# Exploring an antibody's interface with ribosome-binding factor A

The target is ribosome-binding factor A from Planctomycetaceae: MSKKPVRRGRSVSKFGDVPRRPDRKTLQLCEQVRHTLEYVLTGELDDDQLRMLYVAKVEPAPDADRLMVTVVPLTKDLRPDPVEVTTRLHANAPRLRAAVAASISRRKVPDLMYRFVETDPAAAEGSSSRGAEAVEEE

The starting antibody Fv, numbered sequentially along each of its heavy (H:) and light (L:) chains, is: VH: EVQLVESGGGLVQPGGSLRLSCAASGYIDDFDIINWVRQAPGKGLEWMGWIWALVDLTIYADSVKGRFTFSLDTSKSTAYLQMNSLRAEDTAVYYCARAEGPHILDYWGQGTLVTVSS VL: DIQMTQSPSSLSASVGDRVTITCKASQNVFIRLAWYQQKPGKAPKALIYSASSLQSGVPYRFSGSGSGTDFTLTISSLQPEDFATYYCQQYYSTSWTFGQGTKVEIK

The predicted pose of the binder on its target:
Amino acid sequence: MSKKPVRRGRSVSKFGDVPRRPDRKTLQLCEQVRHTLEYVLTGELDDDQLRMLYVAKVEPAPDADRLMVTVVPLTKDLRPDPVEVTTRLHANAPRLRAAVAASISRRKVPDLMYRFVETDPAAAEGSSSRGAEAVEEE
Amino acid sequence: EVQLVESGGGLVQPGGSLRLSCAASGYIDDFDIINWVRQAPGKGLEWMGWIWALVDLTIYADSVKGRFTFSLDTSKSTAYLQMNSLRAEDTAVYYCARAEGPHILDYWGQGTLVTVSS
Amino acid sequence: DIQMTQSPSSLSASVGDRVTITCKASQNVFIRLAWYQQKPGKAPKALIYSASSLQSGVPYRFSGSGSGTDFTLTISSLQPEDFATYYCQQYYSTSWTFGQGTKVEIK
């Protein structure tokens, strides 16, 4: 009897955070933001640590007002210091947000959170506990 | 070094399905990006997409999106390509290839032939 | 998607010739550009990464240059084993597209 109705989009559950399927406009925004951030990190910032990064994905966290940006090292052999990467991303966050704002036509510019995933999978993979990870996010 | 071996190719009718395997002789790190690339007879290389365990992301080329699915079993060091709704234009040699992150494809399998014909 | 266009589609050259192959990207890919060699019946082999860096074990007669949208692969003195098809590929975007290939024939 207490079965919930069908959840074609729009439905939001307060029990456990089941991710909603993002609408097409949100996915397009994420792709535009990814492209802009990749361009800026690769060519616009003159920062030797941030130049070592690749923007692997941008996803809603949880919606178009706040996005999670996942960055990784360009190659397995690059070992950027996670503290240094996080510090430099934080220091450049206003510039990165400004670049995103200039590249999109939305009235509201999304807030950006940054997650650096290290090259050592022991910290990022086998213990995928949400609260106990050794890798710090921004 | 690392060797990749594709298997599961063969002759299949249009509309059929086929699953290819890409077994690595060494370890597949979750940082490794496994690509699928195909080459129709007498034609160039066509990038089909990649799967990346580290960030739980799969990207498909438009030509195969919706019909093909990539998966990865890291415990078996094996990538899989599930092909559905096959068409004659899917006839090709199918390669798997590895990159260490978003980088050059430095290891390739020998390829497996898939022929889609009535 | 970023389109990669190679020129020429094919060429004939003699042993010892200098061979130049170009690759043009439809968008800026910076230096995230690779070159591959493929011989008939074989899988492709990585030659050049980051536009100009040689893969380990690749002879020094191979070189790459360029950045942005215009890239060049050069074979300074063509050898019999260089008879192959060459491909460029960008890995800047999420879609890692190849050029259409350049066939190098000996004659």

Every structure and binding outcome here is computed, and none has been measured.

## The light-chain loops and the target's helix

The first variant, H:D30F + L:T94H, comes out ahead of the starting design in the prediction. In CDR-H1, H:Asp30 has no steady partner, whereas phenylalanine rests against the target's Asp120 and Pro121 (target residues carry no prefix). In CDR-L3, L:His94 keeps threonine's contact with Arg34 and adds a hydrogen bond to the Ala56 backbone, although L:Ser93 loses its backbone bond to Tyr54. Either ring could supply the gain, and both carry forward into the running best.

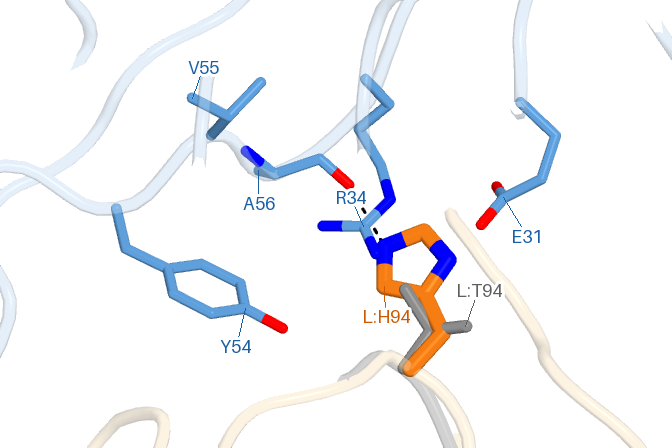
L:T94H near Arg34, Tyr54 and Ala56, with the old side chain gray, the new one orange and target residues blue. In every panel, a dashed line is a polar contact in that particular model; the discussion ignores those that don't recur across predictions.

H:Y27F + L:Y92W + L:S93D comes out behind the running best. Neither ring at H:27 engages the target steadily. L:Trp92 holds on to Glu38 but gives up tyrosine's contact with Thr42, and packing on Pro121, Thr75 and Gly43 disappears elsewhere. L:Asp93 only grazes the helix, where Glu31 and Glu38 may make another negative charge unwelcome.

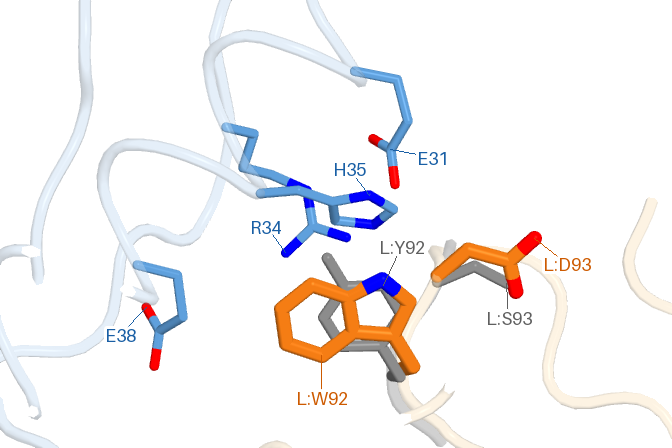
L:Y92W + L:S93D beside Glu31, Arg34, His35 and Glu38, with the old binder laid onto the new pose.

With H:H103R + L:Y92F, the design falls behind in the prediction. In CDR-H3, H:Arg103 meets Thr75 just as histidine does. L:Phe92 leaves Thr42 to lie against His35, Glu38 and Tyr39, with a backbone hydrogen bond to Arg34. These contacts do not explain the setback.

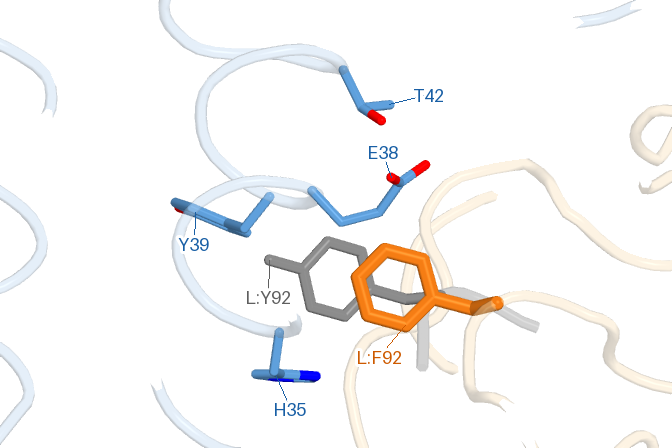
L:Y92F among His35, Glu38, Tyr39 and Thr42.

Pairing L:I31R + L:Y92F puts the design ahead, and both mutations join the running best. Neither residue at L:31, in CDR-L1, has a lasting target contact. L:Phe92 keeps Glu38 and trades Thr42 for His35. Elsewhere, L:Asn28 reaches Tyr39, H:Leu54 reaches Val72 and H:Glu100 forms a salt bridge with Lys76, while CDR-H3 releases Leu74 and Thr75. Since L:Y92F also appears in the previous variant, its companion mutation evidently matters.

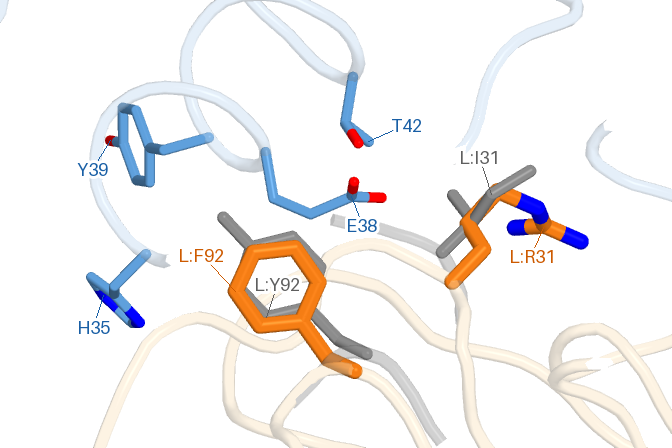
L:I31R + L:Y92F, shown with His35, Glu38, Tyr39 and Thr42.

L:R32I + L:F92L comes out far behind in the prediction. In the running best, L:Arg32 of CDR-L1 forms a salt bridge with Glu38 and a hydrogen bond with Thr42, and an isoleucine side chain can do neither. Leucine also removes the ring that lies against His35 and Glu38. The variant cannot be placed reliably on the target, so these losses are inferred from the earlier structure.

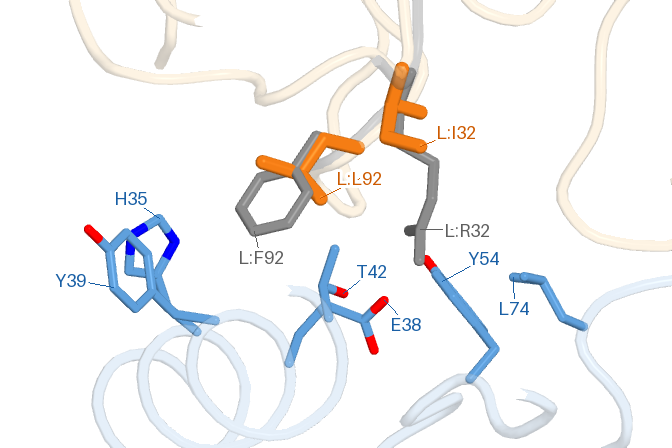
L:R32I + L:F92L laid onto the earlier design's pose, near His35, Glu38 and Thr42.

The prediction puts H:A53D + L:F92Y + L:H94D far behind as well. H:Ala53, in CDR-H2, has no steady contact to lose, but L:Phe92 and L:His94 both lean on the helix. Aspartate at L:94 might seem a good match for Arg34, yet it removes a ring and brings negative charge near Glu31. With no dependable model of this complex, the cause stays open.

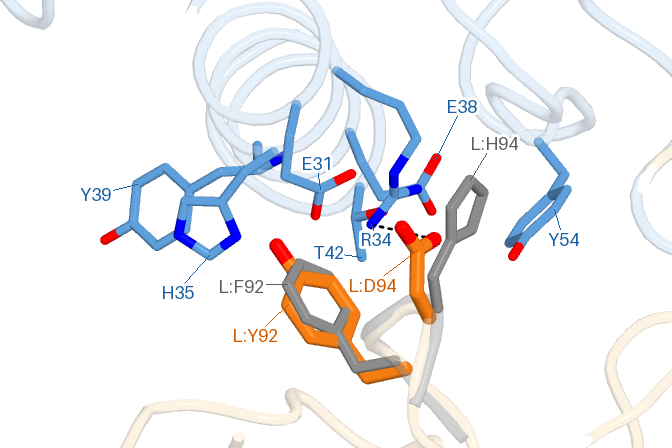
L:F92Y + L:H94D with Glu31, Arg34, His35 and Glu38.

L:R32K + L:H94W lands behind the running best. L:Trp94 preserves histidine's contacts with Arg34 and the Ala56 backbone and extends to Glu31 and Lys57. L:Lys32, however, only brushes Glu38 and Leu74, losing both the salt bridge and the bond to Thr42. That is the likelier cost, and it suggests that arginine's reach and branched hydrogen-bonding tip matter beyond its charge.

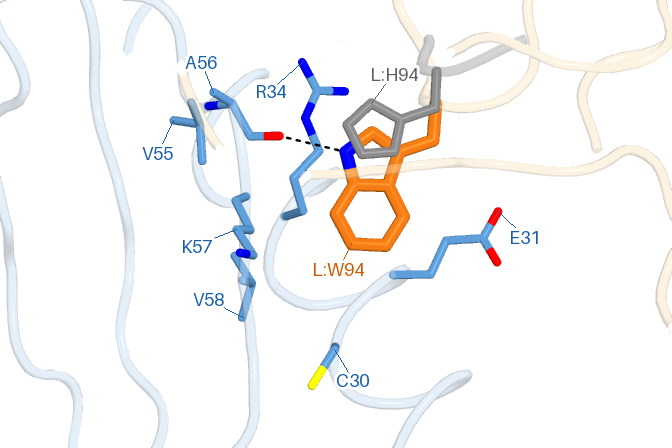
L:H94W beside Glu31, Arg34, Ala56 and Lys57.

Next, H:F30S + L:F92Y + L:H94T comes out far behind in the prediction. H:Phe30 by now only skims Pro121, and serine replaces that with a hydrogen bond to the Thr119 backbone. L:Tyr92 retains His35 and Glu38 and bonds to the Tyr39 backbone, while L:Thr94 keeps Arg34 but loses the bond to Ala56. The new hydrogen bonds do not rescue this combination, and the missing ring at L:94 may be part of the problem.

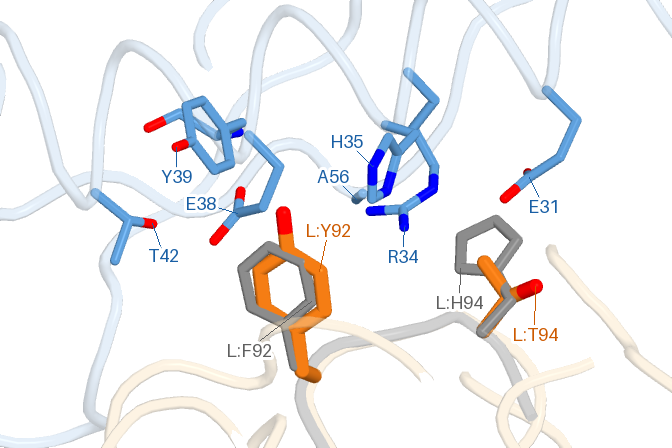
L:F92Y + L:H94T near Arg34, His35, Glu38, Tyr39 and Ala56.

H:D56L + L:R32I leaves the design far behind. H:Asp56, in CDR-H2, makes only glancing contact with Lys57, whereas L:Arg32 is tied to Glu38 and Thr42. No trustworthy bound structure emerges, but placing a hydrocarbon side chain beside those polar groups is again a plausible cause.

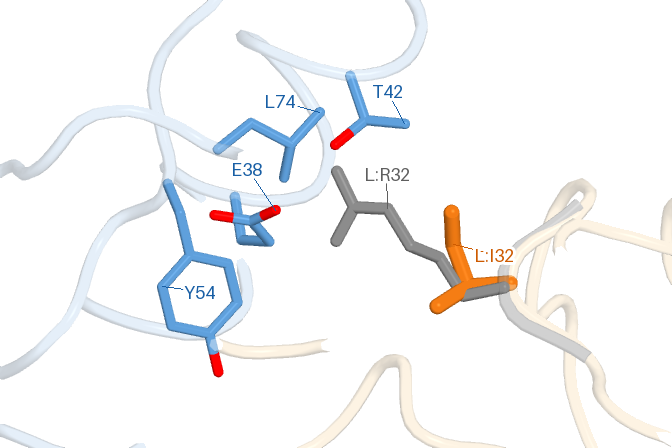
L:R32I laid onto the earlier design's pose, with Glu38, Thr42, Tyr54 and Leu74.

For H:D29H + L:F30V + L:R32S, the predicted result is also far behind. The mutations remove the acid that pairs with Lys76, the ring that covers Tyr39, Thr42 and Gly43, and the arginine that pairs with Glu38. Where the replacements would sit is uncertain, and their effects cannot be separated.

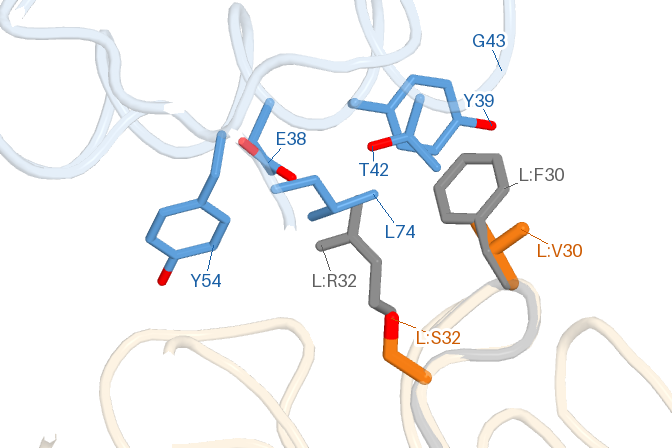
L:F30V + L:R32S laid onto the earlier design's pose, beside Glu38, Tyr39, Thr42 and Gly43.

H:F30Y + L:F92L + L:S93W comes out behind. H:Tyr30 loses phenylalanine's faint contact with Pro121. L:Trp93 settles against His35, where serine only grazed Arg34 and Tyr54, but L:Leu92 gives up the packing on His35 and Glu38. L:Asn28 also leaves Tyr39, and L:Arg32 loses its bond to Thr42. A ring at L:93 seems a poor substitute for one at L:92.

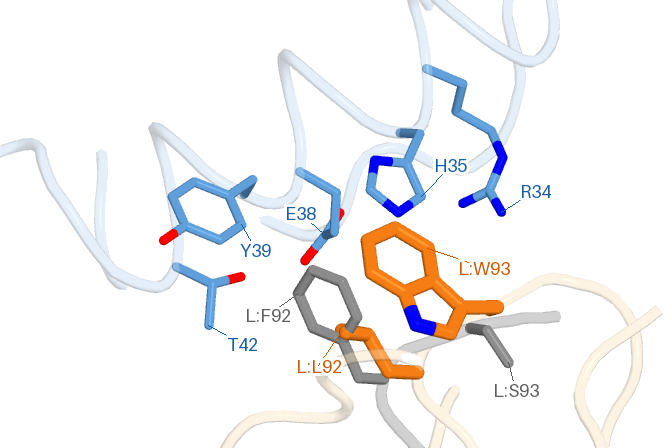
L:F92L + L:S93W near Arg34, His35, Glu38 and Tyr39.

## CDR-H2 and the target's strands

In the prediction, H:L54I + H:L57F falls far behind the running best. H:Leu54 normally nestles against the hydrophobic Val72 and Val117, while H:Leu57 sits loosely by Ala56 and Lys57. Isoleucine branches closer to the backbone and phenylalanine adds bulk, so either might spoil the fit, but the modelled complex is too uncertain to tell.

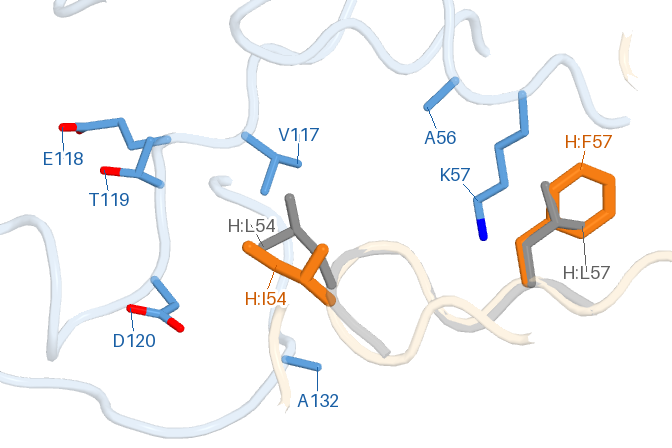
H:L54I + H:L57F laid onto the earlier design's pose, with Ala56, Lys57 and Val117.

H:L54G + L:S93T ends up behind. Glycine has no side chain to offer Val72 and Val117, and L:Thr93, like serine, hardly reaches the target. The binder shifts, bringing H:Phe30 onto Val117 and Thr119 and taking L:Asn28 off Tyr39. The new packing apparently fails to replace what leucine provides.

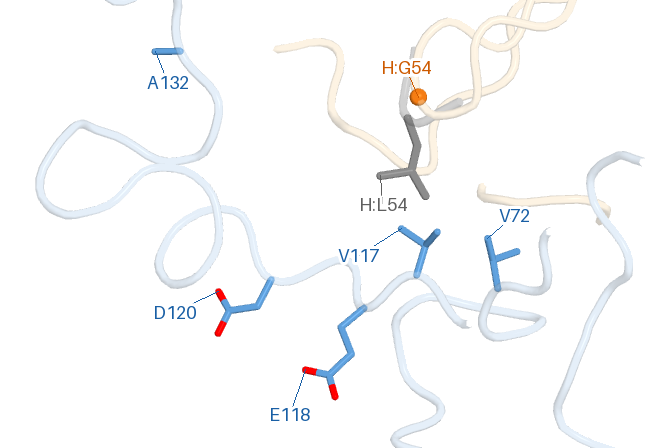
H:L54G near Val72, Val117 and Glu118.

The combination H:F30S + H:L57E + L:H94Y comes out ahead in the prediction and becomes the running best. H:Ser30 has no stable partner, but the phenylalanine it replaces only skimmed Pro121. H:Glu57 lies against Lys57 more fully than leucine did, and H:Asp56 gains a backbone hydrogen bond to that lysine. Opposite charges may help, although no salt bridge appears there. L:Tyr94 keeps Arg34 and exchanges the Ala56 bond for packing on Glu31. No single mutation can claim the gain.

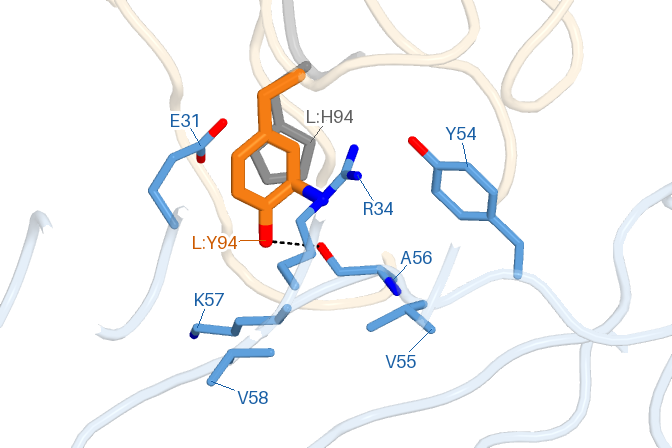
L:H94Y beside Glu31, Arg34, Ala56 and Lys57.

## CDR-H1 and CDR-L1

H:F31I + H:D56W comes out far behind the running best. H:Phe31 spreads across the target's loop residues Thr75, Lys76 and Thr119, a span that isoleucine may be too small to cover. Tryptophan puts a bulky ring where H:Asp56 makes its backbone bond to Lys57. Both explanations are tentative, since the variant has no reliable bound position.

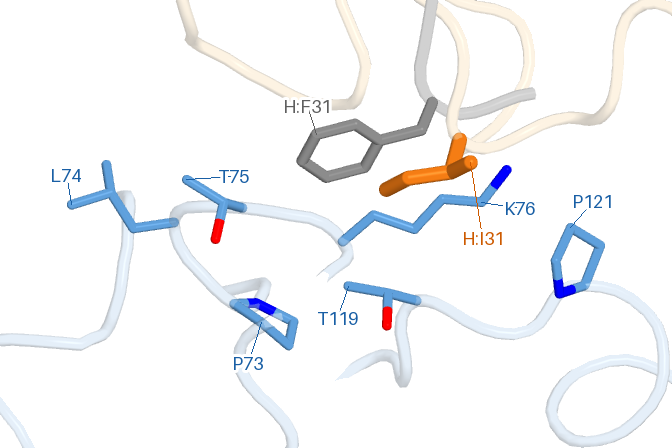
H:F31I with Pro73, Thr75, Lys76 and Thr119.

The prediction places H:D29E + L:F30L + L:F92Y far behind. H:Glu29 preserves the salt bridge with Lys76, which points suspicion toward the light chain. L:Leu30 reaches Tyr39 but misses Thr42 and Gly43. L:Tyr92 stays on His35 and gains backbone-mediated hydrogen bonds with Arg34 and His35, but loses phenylalanine's packing on Glu38 and Tyr39. Broad coverage of the helix may be worth more than those bonds.

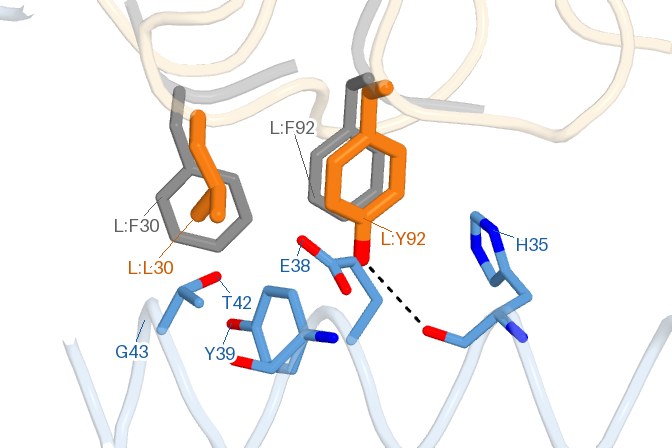
L:F30L + L:F92Y along His35, Glu38, Tyr39, Thr42 and Gly43.

## The whole interface

The overall best design carries H:D30S + H:L57E + L:I31R + L:Y92F + L:T94Y. It comes out far ahead of the start in the prediction, and its interface is modelled with confidence.

Its sequence is: VH: EVQLVESGGGLVQPGGSLRLSCAASGYIDSFDIINWVRQAPGKGLEWMGWIWALVDETIYADSVKGRFTFSLDTSKSTAYLQMNSLRAEDTAVYYCARAEGPHILDYWGQGTLVTVSS VL: DIQMTQSPSSLSASVGDRVTITCKASQNVFRRLAWYQQKPGKAPKALIYSASSLQSGVPYRFSGSGSGTDFTLTISSLQPEDFATYYCQQYFSYSWTFGQGTKVEIK

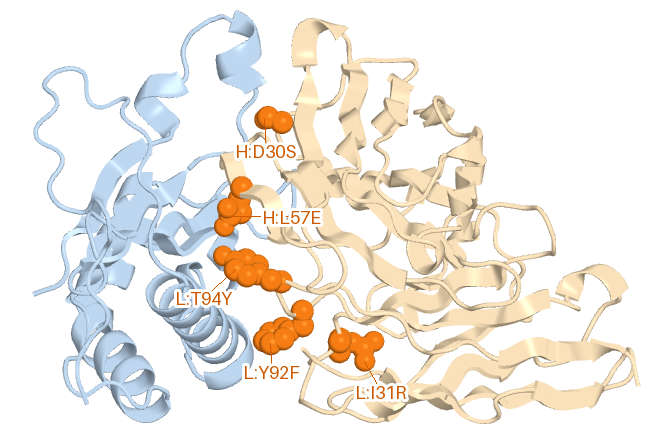
The final complex, with the target pale blue, the binder pale orange and side chains that differ from the start as orange spheres.

Along the target's helix, the predictions favor aromatic rings around an arginine: L:Phe30 over Tyr39, Thr42 and Gly43, L:Phe92 over His35, Glu38 and Tyr39, and L:Tyr94 against Glu31 and Arg34, with L:Arg32 bonded to Glu38 and Thr42.

On the strands, they favor hydrophobic H:Leu54 against Val72 and Val117, and acidic H:Asp56 and H:Glu57 beside Lys57. H:Trp52, H:Val55 and H:Pro102 add nonpolar packing there, though none is varied. At the target's loops, H:Phe31 supplies a broad ring, while H:Asp29 and H:Glu100 pair with Lys76. A small serine suffices at H:30.

Every variant combines mutations, so advice on single positions remains an inference. The predictions argue most consistently against replacing L:Arg32, even with lysine, or exchanging L:Phe92 for tyrosine or leucine. They also discourage smaller aliphatic residues in place of L:Phe30 or H:Phe31, reshaping or removing the H:Leu54 side chain, and large hydrophobic residues at H:56.